Interviewer: The target is the FAD-binding domain of Aspergillus niger NADPH nitrate reductase: KSWTKATLVKRTDVSWDTRIFTFQLQHDKQTLGLPIGQHLMIKVADPTSKEAIIRSYTPISDTNQEGTMDLLVKIYFDTPTVKGGKMTMALEKLALGSEIDCKGPTGRFEYL

The starting binder is an antibody Fv: VH: QVQLQESGPGLVKPSQTLSLTCSFSGFSLSTKGMAVGWIRQPSGKGLEWLAYIYYNDVPLYNPSLKSRLTISKDTSKNQVSLKITSVTAADTAVYFCARVYDGVIDYWGQGTLVTVSS VL: DIQMTQSTSSLSASVGDRVTITCRASQRINGHLAWYQQKPGKAVKLLIYYATNLRSGVPSRFSGSGSGTDYTLTISSLQQEDFATYFCQQIFDLPPTFGQGTKLEIK

Backbone model:
Amino acid sequence: KSWTKATLVKRTDVSWDTRIFTFQLQHDKQTLGLPIGQHLMIKVADPTSKEAIIRSYTPISDTNQEGTMDLLVKIYFDTPTVKGGKMTMALEKLALGSEIDCKGPTGRFEYL
Amino acid sequence: QVQLQESGPGLVKPSQTLSLTCSFSGFSLSTKGMAVGWIRQPSGKGLEWLAYIYYNDVPLYNPSLKSRLTISKDTSKNQVSLKITSVTAADTAVYFCARVYDGVIDYWGQGTLVTVSS
Amino acid sequence: DIQMTQSTSSLSASVGDRVTITCRASQRINGHLAWYQQKPGKAVKLLIYYATNLRSGVPSRFSGSGSGTDYTLTISSLQQEDFATYFCQQIFDLPPTFGQGTKLEIK
Repeated sequence: KSWTKATLVKRTDVSWDTRIFTFQLQHDKQTLGLPIGQHLMIKVADPTSKEAIIRSYTPISDTNQEGTMDLLVKIYFDTPTVKGGKMTMALEKLALGSEIDCKGPTGRFEYL
Repeated sequence: QVQLQESGPGLVKPSQTLSLTCSFSGFSLSTKGMAVGWIRQPSGKGLEWLAYIYYNDVPLYNPSLKSRLTISKDTSKNQVSLKITSVTAADTAVYFCARVYDGVIDYWGQGTLVTVSS
Repeated sequence: DIQMTQSTSSLSASVGDRVTITCRASQRINGHLAWYQQKPGKAVKLLIYYATNLRSGVPSRFSGSGSGTDYTLTISSLQQEDFATYFCQQIFDLPPTFGQGTKLEIK
């Protein structure tokens, strides 16, 4: 299994602290192929330090959804006195069009 | 110095395809995080985003116009092009080329007027 | 689409005044907002990015503030060259939409 690229193309505001992030996969027919109960690893660069942040997520999109994947994320915001979640703050600050890396423990990106 | 210059036809007849070219200098669109795109402003009206194309070849389109828009780049010529099909008088506007870095427009062209008239 | 509303379309002020221009989003955009200055015959200029960050080369009399849905651009002491139209843009989601602009007129 290797890292593949995905591009942030939409951000949906579900609530004050919850987003759906939609990422475009490399091909419009590509699917995740992720078995039920398994996770993707998501790698995002820290917006300040540029160091890699890696966390596991289960996409909410159908495993057969073509071309895109959706991640439901609760954002743990920075406060004046407490640092927020490292990955979730990086995702909240991510600009549209930015690339991330993803890798499944059993998932695959197959071209049709 | 970062510069962007729009080039367009000036006048286009209804139902035709509007073609715009942005020629830029002082940066490379192959640089990670970089995009170039198009914003328009009808006379006396607000600004409307049309499309961006990113360094990694991903295009983003205004959903309300997506079926009519095609954005493309030629990195070797430092150019980005936009086509708008089936134009009407509603497409009359000043068209701006823009550089985007980290989601923000940090440089704009001067704009070029396109009039759709029969 | 996220609507960006600048409730004041035109504002008159004198040199030296403190001026505040507001922008409201129809949903939370959580700091994903930029401010631009537009003058006739000149290229549009980025002033503020991500709600509060002053772009390099922009005079320090300009500042941005706000969170969630409500944002402001402040000019602490208005100068003659600040006569322009100012507009905000949300960069949270597609389409990245603009406010209709606030024209600042100097008395």

With each chain numbered sequentially, where do they meet?

Designer: On a surface of strands and loops, plus helical Glu92 and Lys93. VH CDR2 covers target Thr7, Val9, Leu96, Gly97 and Glu99. VL CDR3 lies against target Lys10 and Arg11, while VL CDR1 reaches target Asp13, Ser15, Trp16 and Glu92. All structures and binding effects here are computed, not measured.

Interviewer: The starting design is the current lead. What happens with VL R28Y and D93N together?

Designer: VL Arg28 forms a salt bridge with target Asp13, hydrogen-bonds to the Ser15 backbone and rests against Trp16. VL Asp93 pairs with target Lys10 and bonds to the Arg11 backbone. The mutant is a predicted loss. It has no reliable pose, and although removing both salt bridges is a plausible cause, neither replacement can be blamed alone.

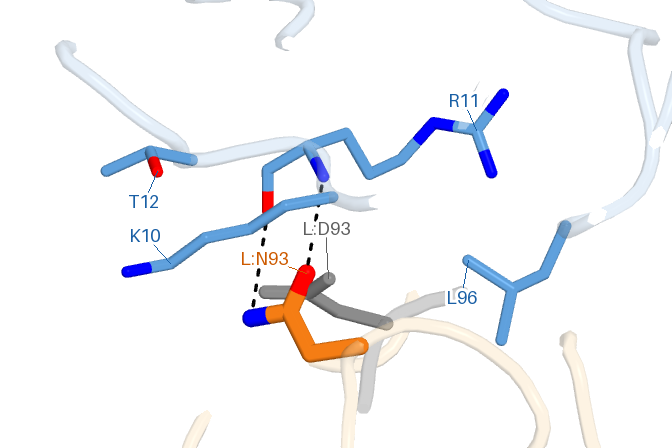
VL D93N near target Lys10, Arg11 and Thr12, with the old side chain gray, the new one orange and target residues blue. The close-ups each come from a single predicted structure, whose polar contacts are dashed; only those that persist from model to model count as bonds in the text.

Interviewer: What about VH Y54N?

Designer: VH Tyr54 lies against target Leu96 and Gly97 and hydrogen-bonds to that leucine's backbone. Asparagine is predicted to destabilize the complex. Its placement is uncertain, but a small polar amide probably cannot cover this patch as a ring does.

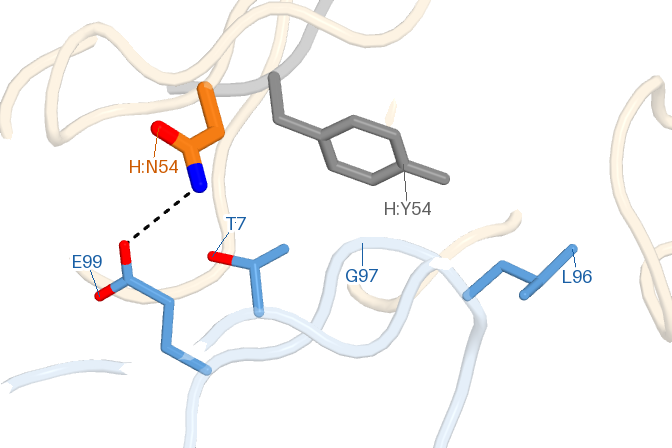
VH Y54N beside target Leu96, Gly97 and Glu99.

Interviewer: And VL R28I?

Designer: This removes the arginine that spans target Asp13, Ser15 and Trp16, and gives a predicted loss. No dependable contacts emerge. Isoleucine's side chain cannot hydrogen-bond, which likely suits this polar spot poorly.

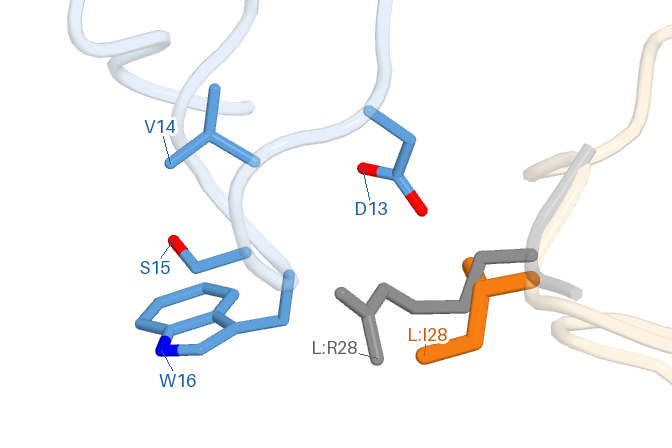
VL R28I overlaid on the current lead's pose, near target Asp13, Ser15 and Trp16.

Interviewer: How does VL R28F fare with VL N30I?

Designer: Besides that arginine, the pair replaces VL Asn30, a hydrogen-bond partner of target Glu92. The complex is predicted to be less stable, and its geometry is unresolved. Hydrophobic side chains may leave the target's acidic groups without partners, though the two effects cannot be separated.

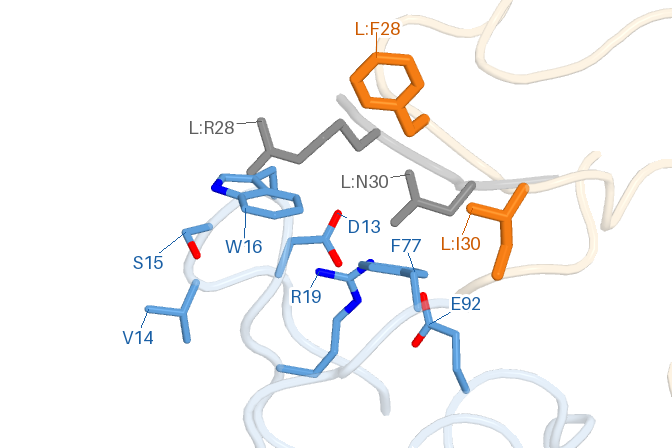
VL R28F and N30I with target Asp13, Trp16 and Glu92.

Interviewer: What does VL F92W do?

Designer: VL Phe92 nestles against target Arg11, Asp13 and Arg19, and its backbone hydrogen-bonds to Arg11. Tryptophan brings a predicted loss. With no trustworthy pose, I can only infer that the fused rings are too bulky for that space.

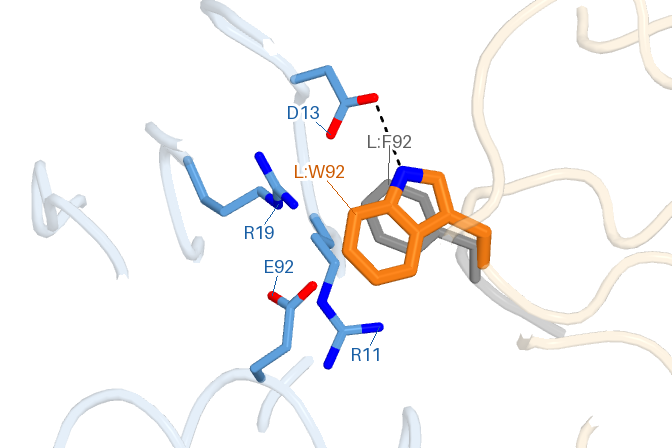
VL F92W among target Arg11, Asp13, Arg19 and Glu92.

Interviewer: And VL R28K?

Designer: Arginine's links to target Asp13, Ser15 and Trp16 are again at stake, and lysine is predicted to destabilize the complex. The new contacts are unclear, but positive charge alone seems insufficient. Lysine lacks the flat guanidinium group that can donate hydrogen bonds while lying against a ring.

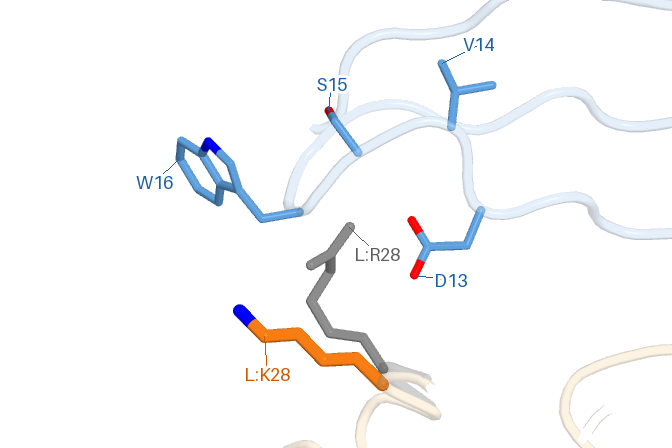
VL R28K near target Asp13, Ser15 and Trp16.

Interviewer: What about VH Y54F?

Designer: The tyrosine covers target Leu96 and Gly97 and bonds to the backbone there. Phenylalanine gives a predicted gain, and this mutant becomes the current lead. The ring stays against target Gly97 without the hydrogen bond. Perhaps the ring is what matters, and the hydroxyl's bond does not repay the cost of taking it out of water.

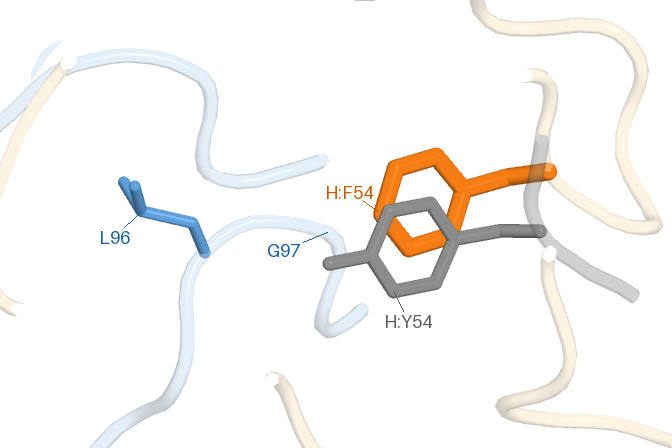
VH Y54F beside target Leu96 and Gly97.

Interviewer: How does VH K32D turn out?

Designer: VH Lys32, in CDR1, sits near the similarly charged target Lys5. The result is a large predicted loss, with no reliable pose. Reversing the charge would ordinarily relieve repulsion, so the contacts do not explain this one.

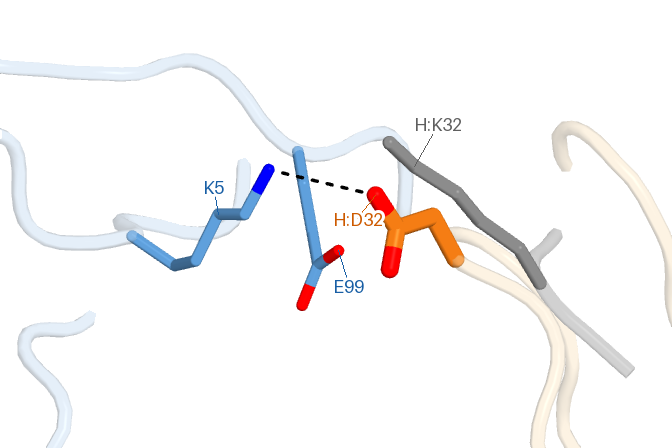
VH K32D with target Lys5 and Glu99.

Interviewer: What does VL F92Y do?

Designer: In the current lead, VL Phe92 leans on target Arg11 and bonds to it through the backbone. Tyrosine is predicted to stabilize the complex, so it joins VH Y54F in the current lead. It keeps those contacts, adds hydrogen bonds to target Arg19 and Glu92, and packs against that glutamate. VL Gln27 also gains a bond to target Asp13. The likely advantage is a hydroxyl that reaches charged partners from a ring of unchanged size.

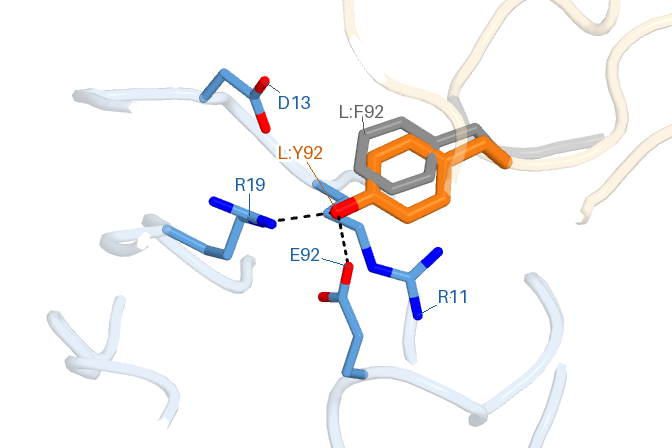
VL F92Y among target Arg11, Asp13, Arg19 and Glu92.

Interviewer: And VH L60N combined with VL Y50R?

Designer: VH Leu60 rests on target Val9, while VL Tyr50, in CDR2, only grazes target Ala95. The pair is predicted to destabilize the complex strongly, and no clear arrangement emerges. Losing a hydrophobic contact could be responsible, but so could introducing the arginine.

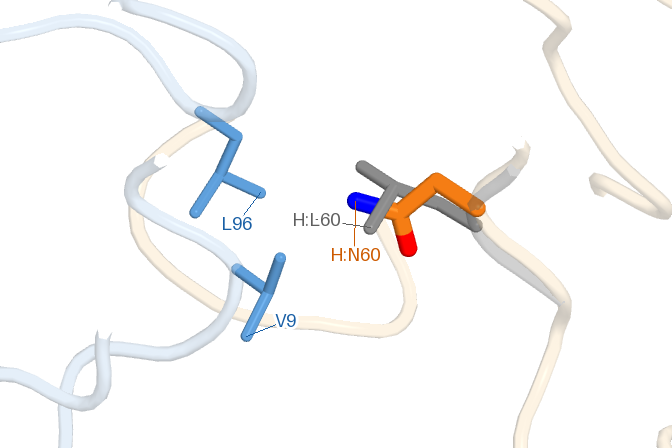
VH L60N overlaid on the current lead's pose, near target Val9 and Leu96.

Interviewer: What about VH F54W?

Designer: In the current lead, VH Phe54 contacts target Leu96 and Gly97. Tryptophan produces a large predicted loss and cannot be placed with confidence. Taken with asparagine and tyrosine, it suggests that this patch prefers a single nonpolar ring and has little room for more.

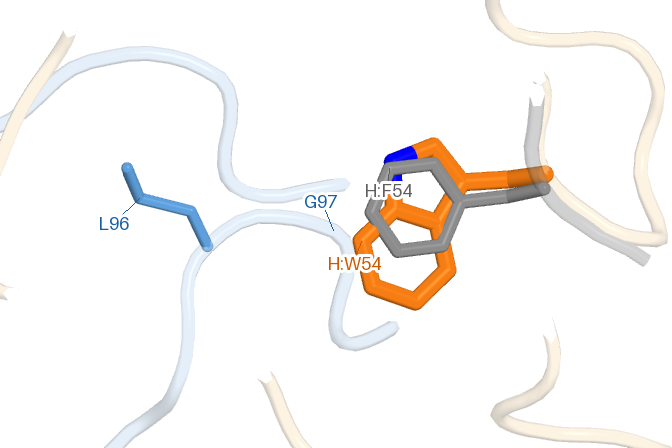
VH F54W beside target Leu96 and Gly97.

Interviewer: How does VL R28D fare?

Designer: VL Arg28 now pairs with target Asp13, bonds to the Ser15 and Trp16 backbones and lies against Trp16, though it is close to the target's positive Arg19. Aspartate is a predicted loss. It merely brushes target Asp13, while VL Asn30 gains packing against target Glu92. Aspartate is probably too short to span the loop, and it faces a like charge.

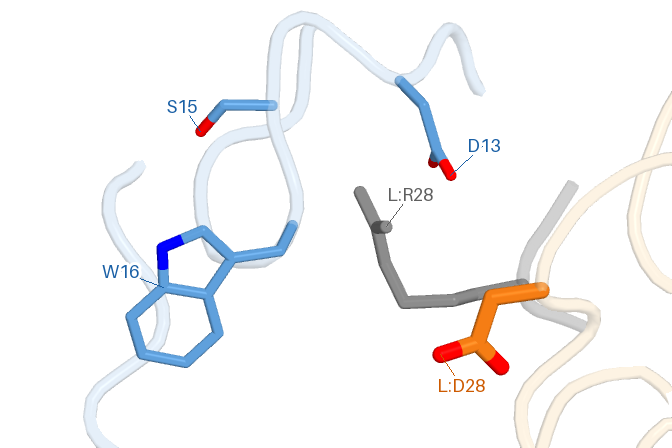
VL R28D near target Asp13, Ser15 and Trp16.

Interviewer: And VL Q27N with VL R28Q?

Designer: VL Gln27 touches and hydrogen-bonds to target Asp13, next to the arginine's network. Predicted binding is essentially unchanged, and the current lead stays. Both new amides bond to target Asp13, and VL Tyr92 shifts its packing from target Glu92 to Asp13. Neutral hydrogen-bond donors can apparently stand in for the salt bridge, at least in this combination.

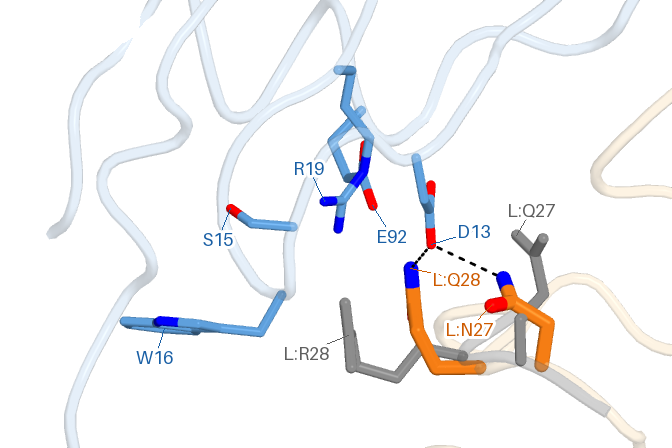
VL Q27N and R28Q with target Asp13, Trp16 and Arg19.

Interviewer: What does VL N30A do?

Designer: It removes the amide that bonds to target Glu92. The prediction is about level, so the replacement is not carried forward. Alanine packs against that glutamate instead, while VH Phe54 loses its packing with target Leu96 and VL Arg28 with target Trp16. The asparagine's hydrogen bond seems dispensable.

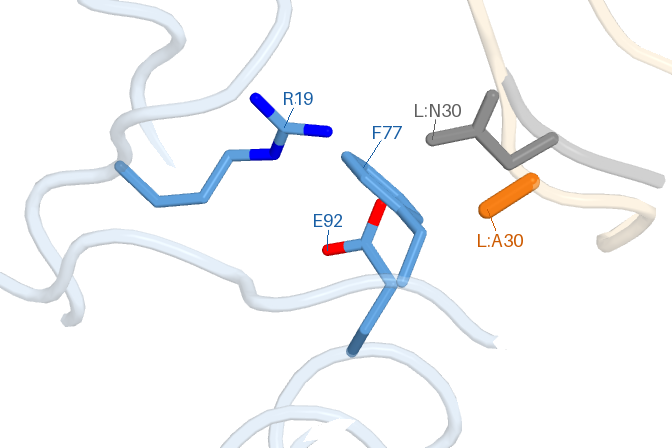
VL N30A near target Arg19, Phe77 and Glu92.

Interviewer: What about VH V58S?

Designer: VH Val58 sits against target Thr7. Serine is predicted to destabilize the complex greatly. The pose is uncertain, but valine's branched, nonpolar side chain may provide a close fit that the smaller, polar serine cannot.

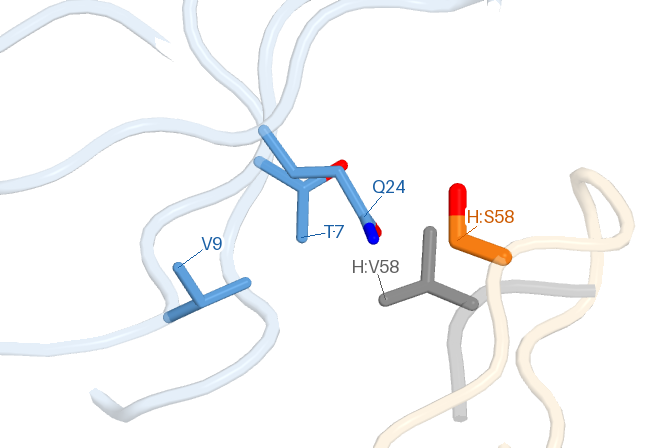
VH V58S with target Thr7, Val9 and Gln24.

Interviewer: How do VL R28K and Y92H do together?

Designer: The arginine engages target Asp13, Ser15 and Trp16, and the tyrosine engages target Arg11, Arg19 and Glu92. A large predicted loss follows. Lysine finds no lasting contact. Histidine keeps hold of target Arg11 and bonds to Asp13, but lacks the bonds to Arg19 and Glu92. Elsewhere, VL Asn30 gains packing with target Glu92, and VH Phe54 loses it with target Leu96. Lysine alone is unfavorable in the starting design, and histidine's shorter reach may add to the cost.

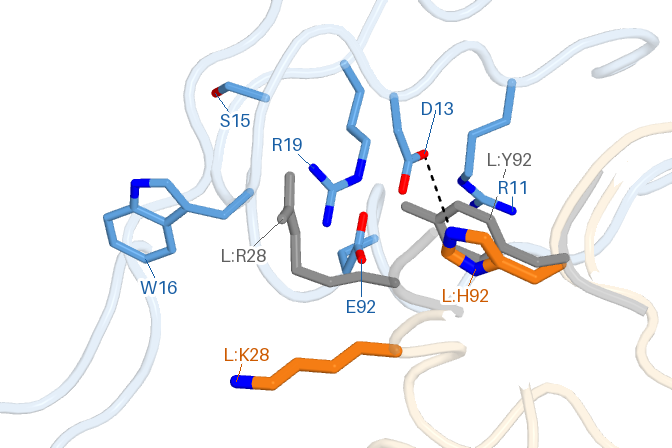
VL R28K and Y92H with target Arg11, Asp13, Trp16, Arg19 and Glu92.

Interviewer: And VL H32Y with VL D93E?

Designer: VL His32 bonds to the backbone of target Glu92 and touches Lys93. VL Asp93 has its salt bridge to target Lys10 and its bond to the Arg11 backbone. The predicted loss is large, with no dependable pose. Both replacements are bigger and might disturb closely spaced polar contacts, but their shares are unknown.

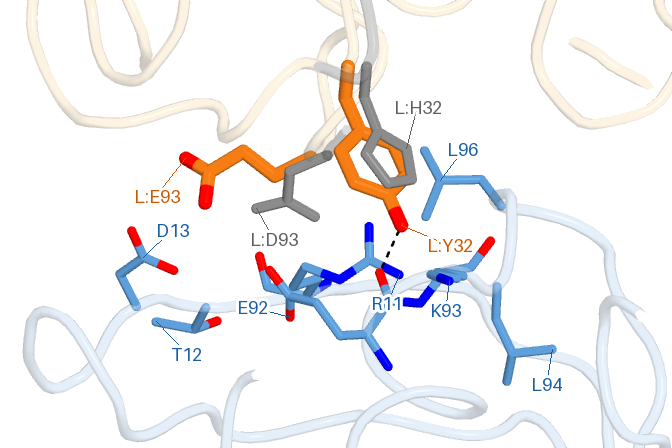
VL H32Y and D93E near target Arg11, Glu92 and Lys93.

Interviewer: What happens with VL L94I and P96L?

Designer: VL Leu94 lightly contacts target Val9, Lys10 and Leu96, and VL Pro96 has no consistent target contact. This mutant is a predicted gain and becomes the current lead. Isoleucine keeps the same light contacts, and the new VL leucine just reaches target Leu96. Such small differences hardly explain the result. Better hydrophobic fit or an altered loop shape is possible, and neither replacement can take the credit alone.

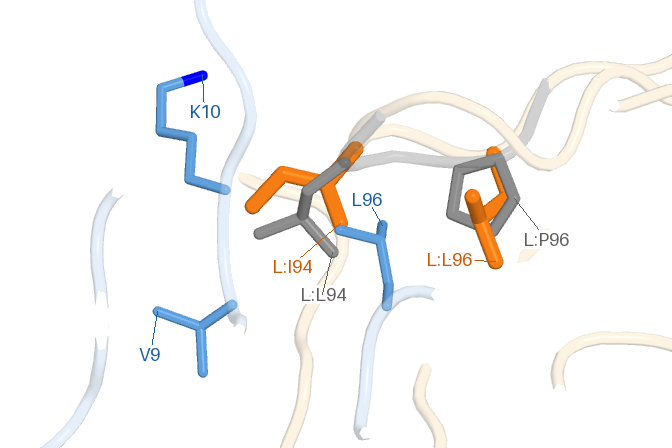
VL L94I and P96L beside target Val9, Lys10 and Leu96.

Interviewer: Which design comes out best overall?

Designer: The one carrying VH Y54F and VL F92Y, L94I and P96L. It shows a large predicted gain over the start, with a confidently modelled interface.

Its sequence is: VH: QVQLQESGPGLVKPSQTLSLTCSFSGFSLSTKGMAVGWIRQPSGKGLEWLAYIFYNDVPLYNPSLKSRLTISKDTSKNQVSLKITSVTAADTAVYFCARVYDGVIDYWGQGTLVTVSS VL: DIQMTQSTSSLSASVGDRVTITCRASQRINGHLAWYQQKPGKAVKLLIYYATNLRSGVPSRFSGSGSGTDYTLTISSLQQEDFATYFCQQIYDIPLTFGQGTKLEIK

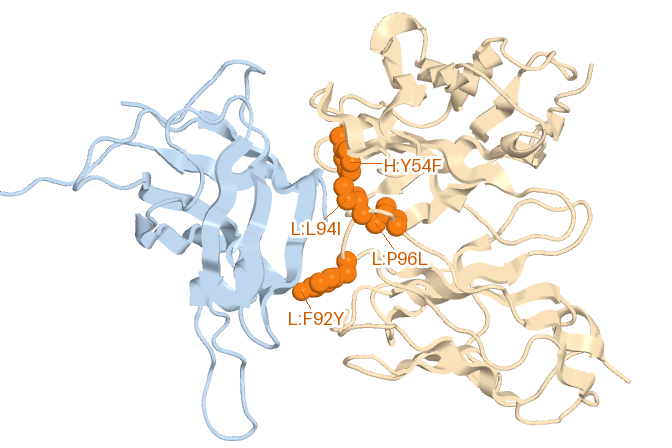
The whole final complex, with the target pale blue, the binder pale orange and side chains that differ from the start as orange spheres.

Interviewer: So what does this target want from a binder?

Designer: On VH, the predictions favor nonpolar side chains of the proper size: Phe54 over target Gly97, Val58 against target Thr7 and Gln24, and Leu60 on target Val9 and Leu96. Beside them, VH Tyr55 and Asn56 hydrogen-bond to target Glu99, though no mutant tests them. VH Lys32 is favored over aspartate for reasons that remain unclear.

On VL, they favor well-placed polar groups. Tyr92 lies against target Arg11 and bonds to Arg19 and Glu92. VL Asp93 pairs with target Lys10, and VL His32 bonds to the target Glu92 backbone, although neither is varied alone. VL position 28 suits arginine, or glutamine alongside Asn27. Hydrogen bonding may matter more than charge there, since the final model keeps the arginine on target Trp16 without its salt bridge. VL position 30 tolerates alanine, and VL Ile94 and Leu96 are favored as a pair.

The predictions argue against tryptophan at VH 54 or VL 92, small polar residues at VH 54 or 58, and lysine, aspartate or hydrophobic residues at VL 28. A ring hydroxyl is favored where it reaches the target's charged side chains, at VL 92, and is better left off over target Leu96 and Gly97, at VH 54.